User: What surface does this nanobody cover on its target, ATP synthase subunit delta?

Target: MRSREWSWPRPRRSSARLSTSASTASSLKGRSRRSRVATAAAKRYARAVFDLAQAEGHVEEWARRVARVRELFADPAVAAVLSNPTIATDQREALVAGTPHVLDEEGTNLARLLIESGRIAEALDIDEEFQRLADVAAGRVRATVTTAIELEEQDRDRVARELSRRLDKEVRLSLDVDPRILGGMKLQYGDRVVDASVATRLEQLRRRLAAS

Starting nanobody: QVQLVETGGGLVQAGGSLRLSCAASGRTSSILIMAWFRQAPGTEREFVALIFRNGIPIYADSVKGRFVISRDNDKNMAYLQMNSLKSEDTAIYYCGADSRRRYDAGGLYDLMDYWGQGTQVTVSS

Folding the sequences together gives this model.
């Protein structure tokens, strides 16, 4: 049974936007943050901002700005305003400009660009790619270590030092706990994965025995 | 738990003014947004204006320039000053507030966790 549909008075920009699979729930529900792949557009925006930041010698300042734009756009109330078709673009931009304690002038300019270009949903991917570019330029490597039980602080520091020594780079660790690996650890940095977990070792042995 | 009570509705001539108030009580420290929606007979509830805790207002295009939303955080009050009223502004006006993030923020209506009972505004021509 279909209730009578209400329609908002349309602005003069009444382009028809048909609902398609591009706005599916899978962009919000079906994926963890770790399984997401940055869009080509998000990578291009991140590269453009990074090249500007590097040419000006302000990479770390821009890293903070991009992160703050991501945080602002991730707020559900802000996101609801920015996506509402009955709210004119100038009000969406005024919302961003009214947050000087969150964004400075250049951060506000980036946020306005993303609003105008319709890329609000890509802010997370842009921030992640910018951080990757900044890390590479600074000689840093971001690594995720997954263990079956939480590492003690001493063990965390030892892992970070050993990885830094092997890579000849500063390492920033993120820790993750997954009892399903049974023991050992998984290490992920960049696009590499080193899986030394007990669960993987047992599965490899099982496959060898089955193949005989 | 937040309770919202609207006051200030009534009958007014076209071109006139009216001020609505919304008093919030209960666990109000978590409220980020206070908002006004309205519903005319035979229509769905539509967004009118909202205001963030830091005082930033947002308006629907149909009321921008005529309505002013404001907020007093110390008193947990939101106000809607309605000027240059037209007959199409006739509706029941509802105060809404958020208190939680929603999994799917499909729109401003769905963001509101709490609603008042509404106050009637009637604009005669």
């Amino acid at each position: 049974m279909r209730s009578r549909e209400w329609s908002w008075p349309r602005p003069r920009r009444s382009s028809a936007r048909l609902s398609t699979s591009a706005s599916t729930a899978s962009s919000l529900k079906g994926r963890s943050r770790r399984s997401r792949v940055a869009t080509a557009a998000a990578k291009r925006y991140a590269r453009a901002v990074f090249d500007l930041a590097q040419a000006e010698g302000h990479v770390e300042e821009w890293a903070r700005r991009v992160a703050r734009v991501r945080e602002l756009f991730a707020d559900p109330a802000v996101a609801a305003v920015l996506s509402n078709p009955t709210i004119a673009t100038d009000q969406r931009e005024a919302l961003v400009a009214g947050t000087p304690h969150v964004l400075d002038e250049e951060g506000t300019n980036l946020a306005r660009l993303l609003i105008e270009s319709g890329r609000i949903a890509e802010a997370l991917d842009i921030d992640e790619e910018f951080q990757r570019l900044a890390d590479v330029a600074a000689g840093r490597v971001r690594a995720t270590v997954t263990t079956a039980i939480e590492l003690e602080e001493q063990d965390r520091d030892r892992v970070a030092r050993e990885l830094s020594r092997r890579l000849d780079k500063e390492v920033r660790l993120s820790l993750d706990v997954d009892p399903r690996i049974l023991g050992g650890m998984k290490l992920q940095y960049g696009d590499r994965v080193v899986d030394a977990s007990v669960a993987t070792r047992l599965e490899q042995l099982r496959r060898r025995l089955a193949a005989s | 738990q937040v309770q919202l009570v609207e006051t200030g509705g009534g009958l007014v001539q076209a071109g006139g003014s009216l001020r609505l108030s919304c008093a919030a009580s209960g666990r109000t420290s978590s409220i980020l947004i206070m908002a006004w929606f309205r519903q005319a007979p035979g229509t769905e509830r539509e967004f009118v204006a909202l205001i963030f805790r830091n005082g930033i207002p947002i308006y629907a295009d149909s009321v921008k320039g005529r309505f002013v939303i404001s907020r007093d955080n110390d008193k947990n009050m939101a106000y809607l000053q309605m000027n240059s009223l037209k007959s199409e502004d006739t509706a029941i006006y509802y105060c809404g507030a958020d208190s939680r993030r929603r999994y799917d923020a499909g729109g401003l209506y769905d963001l509101m966790d709490y609603w008042g009972q509404g106050t009637q505004v009637t604009v005669s021509s």

Advisor: It covers a mostly hydrophobic patch on two helices and the loop between them, including target residues A77, V81, I87 and L95, with polar D90 and Q91 alongside. Numbering runs sequentially along each chain, without an antibody scheme. However plausible they seem, the structures and outcomes here are computed, not measured.

User: Taking the starting nanobody as the incumbent, what does I to E at position 58 do?

Advisor: Binder I58, in CDR2, rests against target V81, I87 and Q91. The design ranks lower and has no reliable pose, probably because a charge is costly to bury among nonpolar side chains.

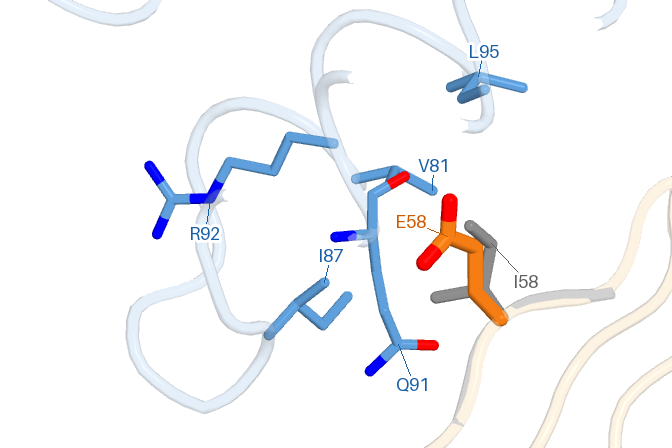
I to E at position 58 near target V81, I87 and Q91, with the old side chain gray, the new orange and target residues blue. Each close-up shows one of several predicted models, with close polar atoms joined by dashes; a bond that most other predictions lack is treated as absent in the text.

User: What about I to N at position 56 with G to W at position 107?

Advisor: In CDR2, I56 contacts target L95 and G98, while G107 in CDR3 grazes target A80. The pair is expected to reduce affinity. No clear pose emerges; added polarity, added bulk or both could be responsible.

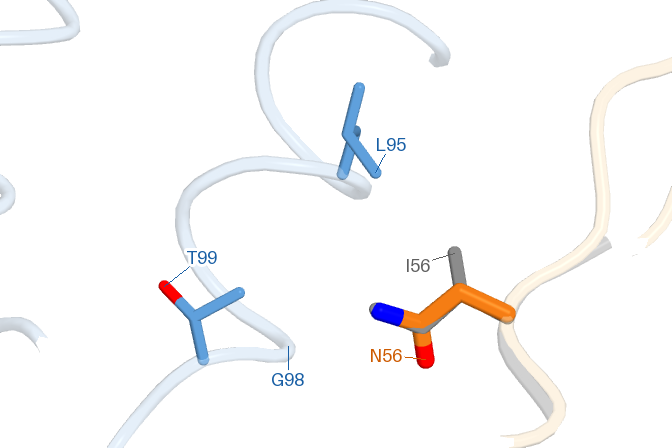
I to N at position 56, beside target L95, G98 and T99.

User: And F to A at position 52 with I to V at position 58?

Advisor: F52 in CDR2 covers target A77, V78, V81 and L95, sharing V81 with binder I58. This design ranks lower, with its placement uncertain. Shrinking both side chains may leave the interface underfilled.

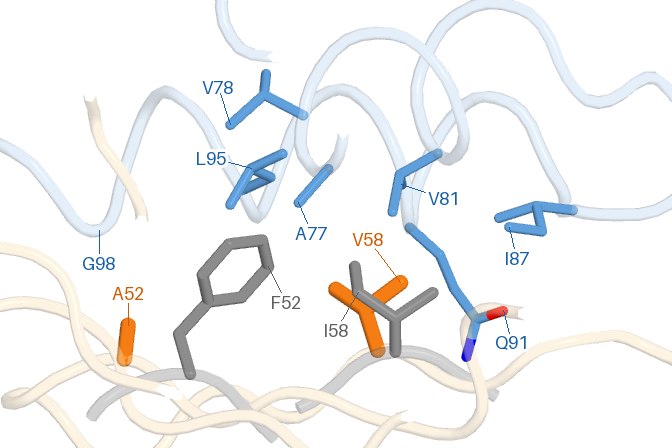
F to A at position 52 and I to V at position 58, with target A77, V81, I87 and L95.

User: How does I to S at position 58 fare?

Advisor: It removes the isoleucine lying against target V81, I87 and Q91, and predicted affinity falls. There is no dependable pose, but serine is probably too small and polar for this spot.

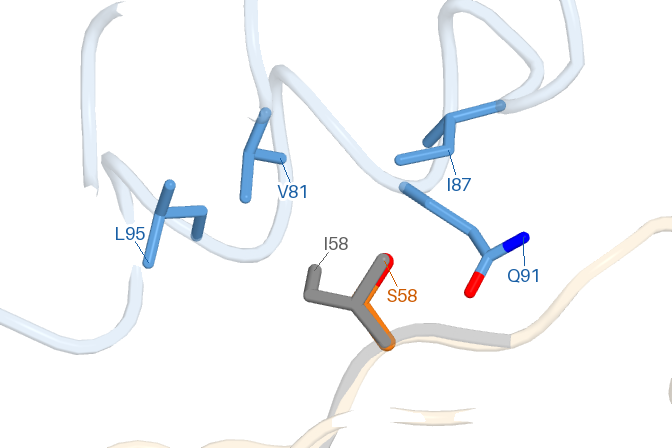
I to S at position 58, facing target V81, I87 and Q91.

User: What of R to Y at position 101 with L to Y at position 111?

Advisor: Both lie in CDR3, where R101 has no lasting target contact and L111 meets target P76 and A77. The design ranks lower and cannot be placed confidently. This pairing alone cannot show which replacement matters.

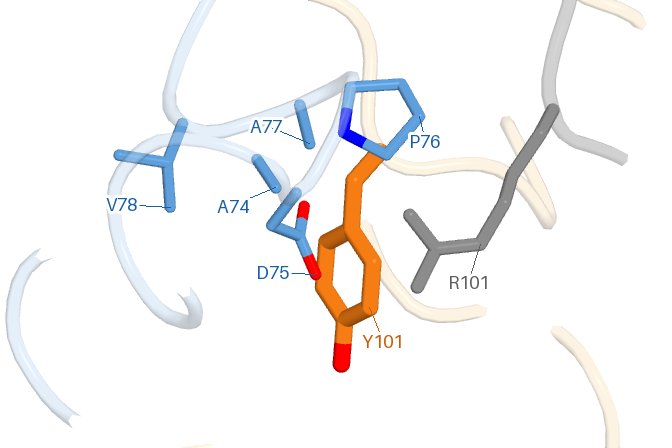
R to Y at position 101, near target D75, P76 and A77.

User: And F to E at position 52?

Advisor: The original ring spans target A77, V78, V81 and L95. Glutamate is expected to reduce affinity. The pose is unresolved, plausibly because these nonpolar side chains offer a carboxylate no partner.

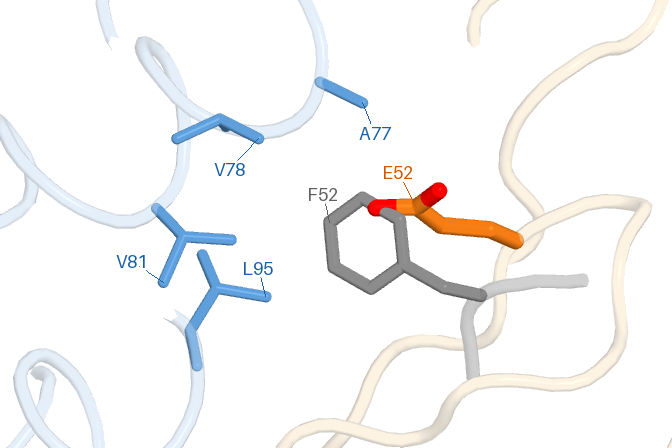
F to E at position 52, among target A77, V78, V81 and L95.

User: What about Y to H at position 59 with L to P at position 111?

Advisor: Y59 in CDR2 hydrogen-bonds through its backbone to target Q91, and binder L111 touches target P76 and A77. Together the replacements rank lower, without a trustworthy pose. Proline might distort CDR3, though histidine could also contribute.

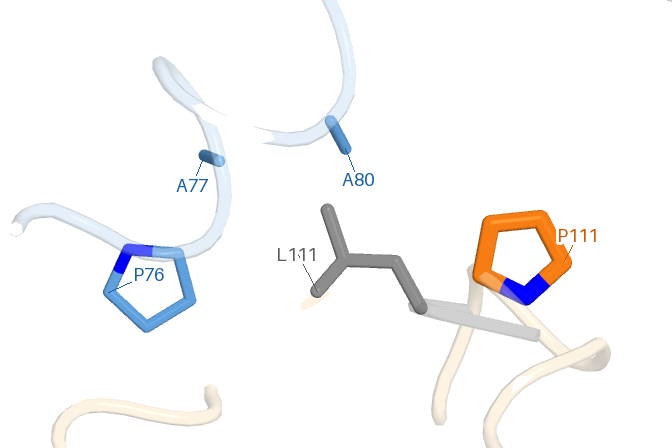
L to P at position 111, beside target P76, A77 and A80.

User: What does I to T at position 56 do?

Advisor: The isoleucine sits against target L95 and G98. The design ranks about level, so the incumbent stays. The pose shifts: T56 only brushes L95, while framework D61 gains contact with target A88, perhaps offsetting the lost packing.

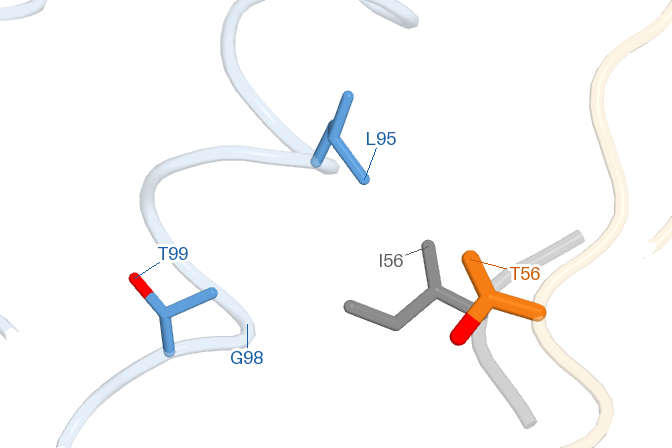
I to T at position 56, near target L95, G98 and T99.

User: And L to Y at position 111 alone?

Advisor: This exchanges the leucine touching target P76 and A77, and it ranks lower even with binder R101 intact. No firm pose results. The ring may be too bulky for this site.

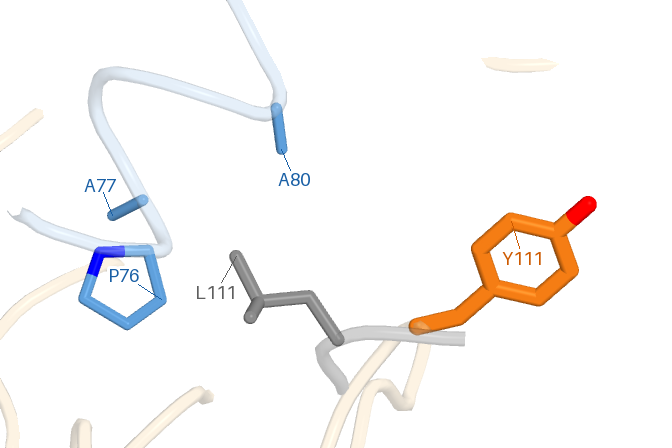
L to Y at position 111, facing target P76, A77 and A80.

User: How about L to Y at position 50?

Advisor: L50 in CDR2 just reaches target V81. Tyrosine is expected to reduce affinity, and its placement is unclear. A light contact may not mean there is spare room.

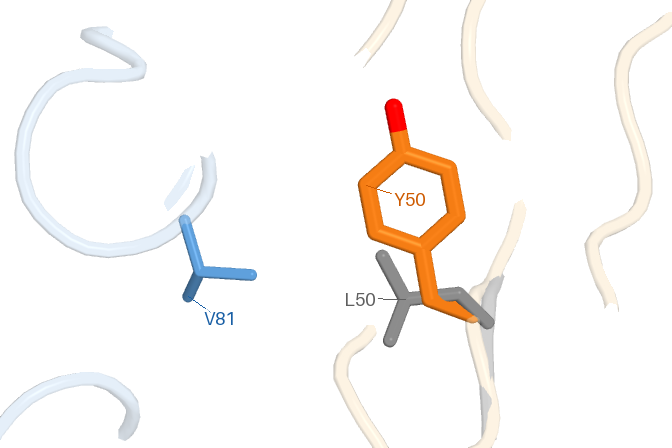
L to Y at position 50, beside target V81.

User: And I to F at position 33?

Advisor: I33 in CDR1 leans on target A77. The design ranks lower and lacks a convincing pose, possibly because the larger ring crowds the target helix.

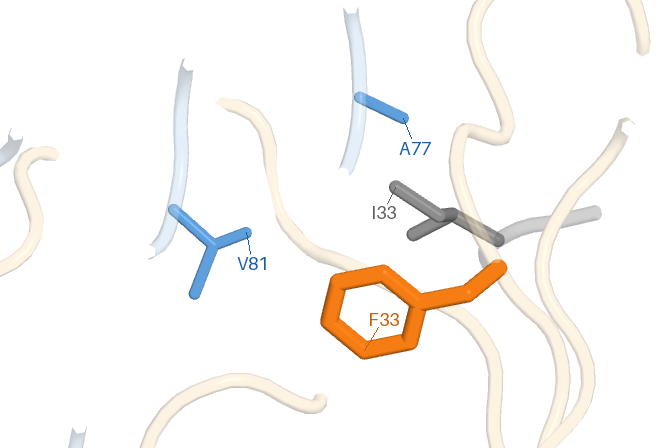
I to F at position 33, near target A77 and V81.

User: What happens with R to G at position 101?

Advisor: The arginine has no consistent target partner. Predicted affinity drops, and the pose becomes uncertain. Contacts do not explain this, though glycine might loosen CDR3.

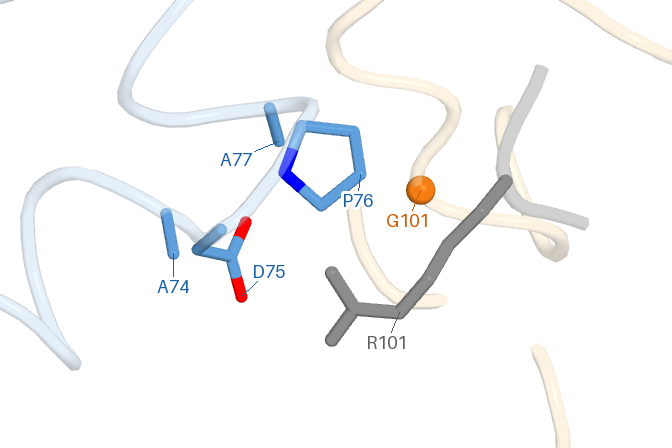
R to G at position 101, with target D75, P76 and A77.

User: What about I to Y at position 58?

Advisor: The isoleucine nestles among target V81, I87 and Q91. Tyrosine ranks lower, with no reliable pose. Alongside glutamate and serine, it suggests that both isoleucine's shape and its nonpolar character matter.

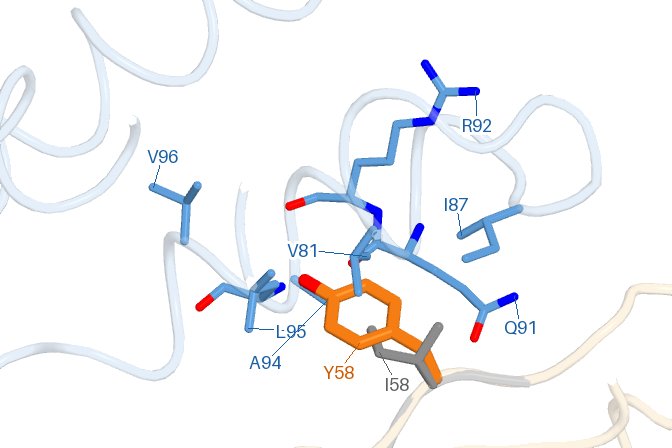
I to Y at position 58, among target V81, I87, Q91 and L95.

User: And F to L at position 52?

Advisor: Phenylalanine contacts target A77, V78, V81 and L95. The replacement is expected to reduce affinity and leaves the pose in doubt. Leucine is hydrophobic too, so the ring's broad face probably counts.

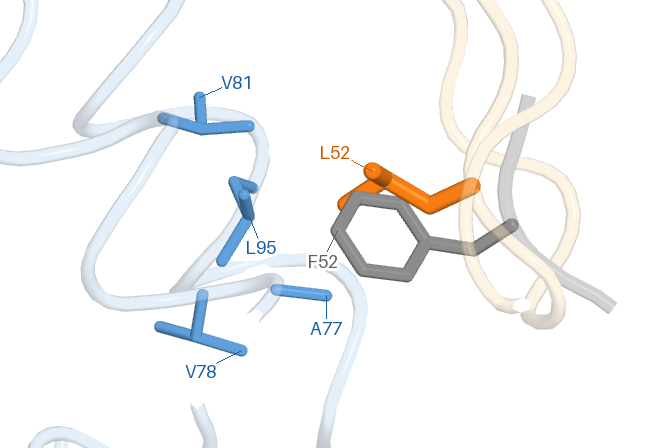
F to L at position 52, facing target A77, V78, V81 and L95.

User: How does R to F at position 101 fare?

Advisor: This arginine makes no persistent target contact. The design ranks lower, without a settled pose. Since both glycine and phenylalanine lose ground, arginine may help indirectly, through charge or loop shape.

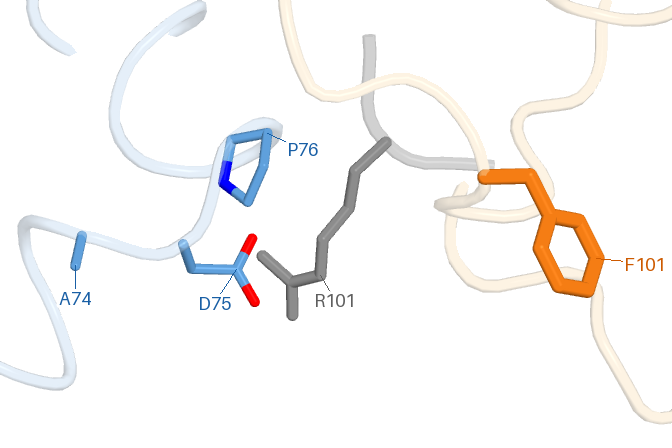
R to F at position 101, near target A74, D75 and P76.

User: And Y to R at position 103?

Advisor: Y103 in CDR3 has no lasting target contact. The design ranks higher and becomes the incumbent. R103 only grazes target P76, which explains little; longer-range attraction to the target's neighboring D75 is one possibility.

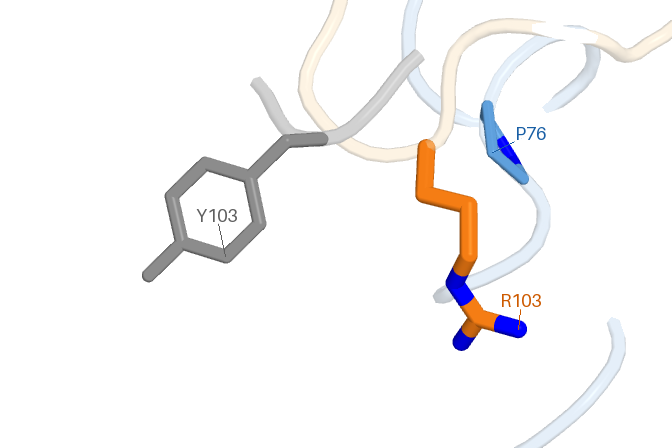
Y to R at position 103, beside target P76.

User: What about N to Y at position 54?

Advisor: N54 in CDR2 has no consistent target partner. The replacement is expected to enhance affinity greatly, and it joins R103 in the incumbent. Y54 lies against target T99 and P100, so its ring probably extends the interface onto a loop that asparagine leaves uncovered.

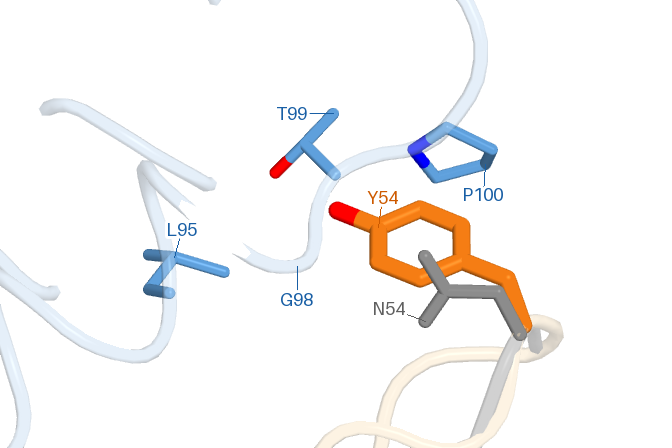
N to Y at position 54, with target G98, T99 and P100.

User: And L to Y at position 32 with F to Y at position 52?

Advisor: In the incumbent, L32 of CDR1 brushes target A77, and binder F52 contacts target A77, V81 and L95. The design ranks higher, so both replacements are kept. Y32 now packs against A77. Y52 retains A77 and L95, loses V81 and hydrogen-bonds to the A77 backbone. Framework D61 also gains contacts with target T86 and A88. Fuller packing and a ring that adds a hydrogen bond may both help, but neither replacement can be credited alone.

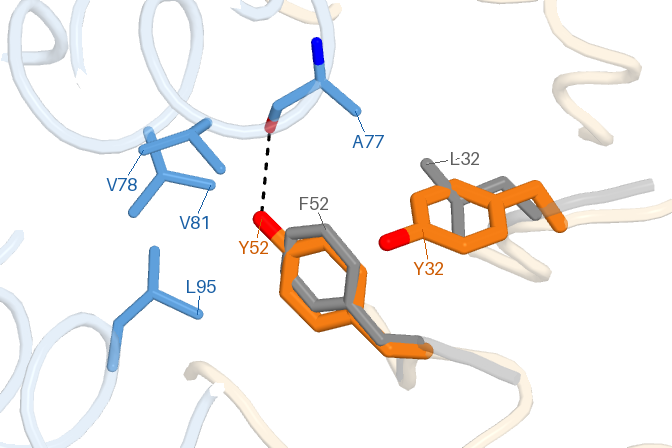
L to Y at position 32 and F to Y at position 52, with target A77, V81 and L95.

User: Which design is best overall?

Advisor: The one carrying Y32, Y52, Y54 and R103 ranks far higher than the start, with moderate confidence in its predicted interface.

Its sequence: QVQLVETGGGLVQAGGSLRLSCAASGRTSSIYIMAWFRQAPGTEREFVALIYRYGIPIYADSVKGRFVISRDNDKNMAYLQMNSLKSEDTAIYYCGADSRRRRDAGGLYDLMDYWGQGTQVTVSS

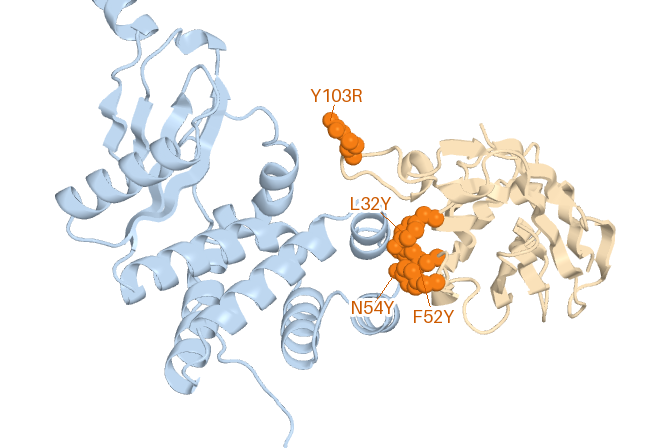
The whole final complex, with the target pale blue, the binder pale orange and changed side chains as orange spheres.

User: What does this target want from a binder?

Advisor: The predictions favor a closely fitted hydrophobic center. On the binder, that means an aromatic ring at 52, isoleucine at 58, and aliphatic I33 and L111 against target A77. Position 56 tolerates threonine. The largest predicted gain comes from tyrosine at 54, which in the final model also hydrogen-bonds to target T99. Arginine is favored at 101 and 103 despite little direct contact, and tyrosines at 32 and 52 are favored as a pair.

Polar contacts surround this center. Binder K64 and R100 form modelled salt bridges with target D90 and D75 respectively, though no replacement tests them, and the backbone of binder Y59 bonds to target Q91.

The predictions argue against negative charge at 52 or 58, losing the ring at 52, serine at 58, and aromatic bulk at 33, 50, 58 or 111.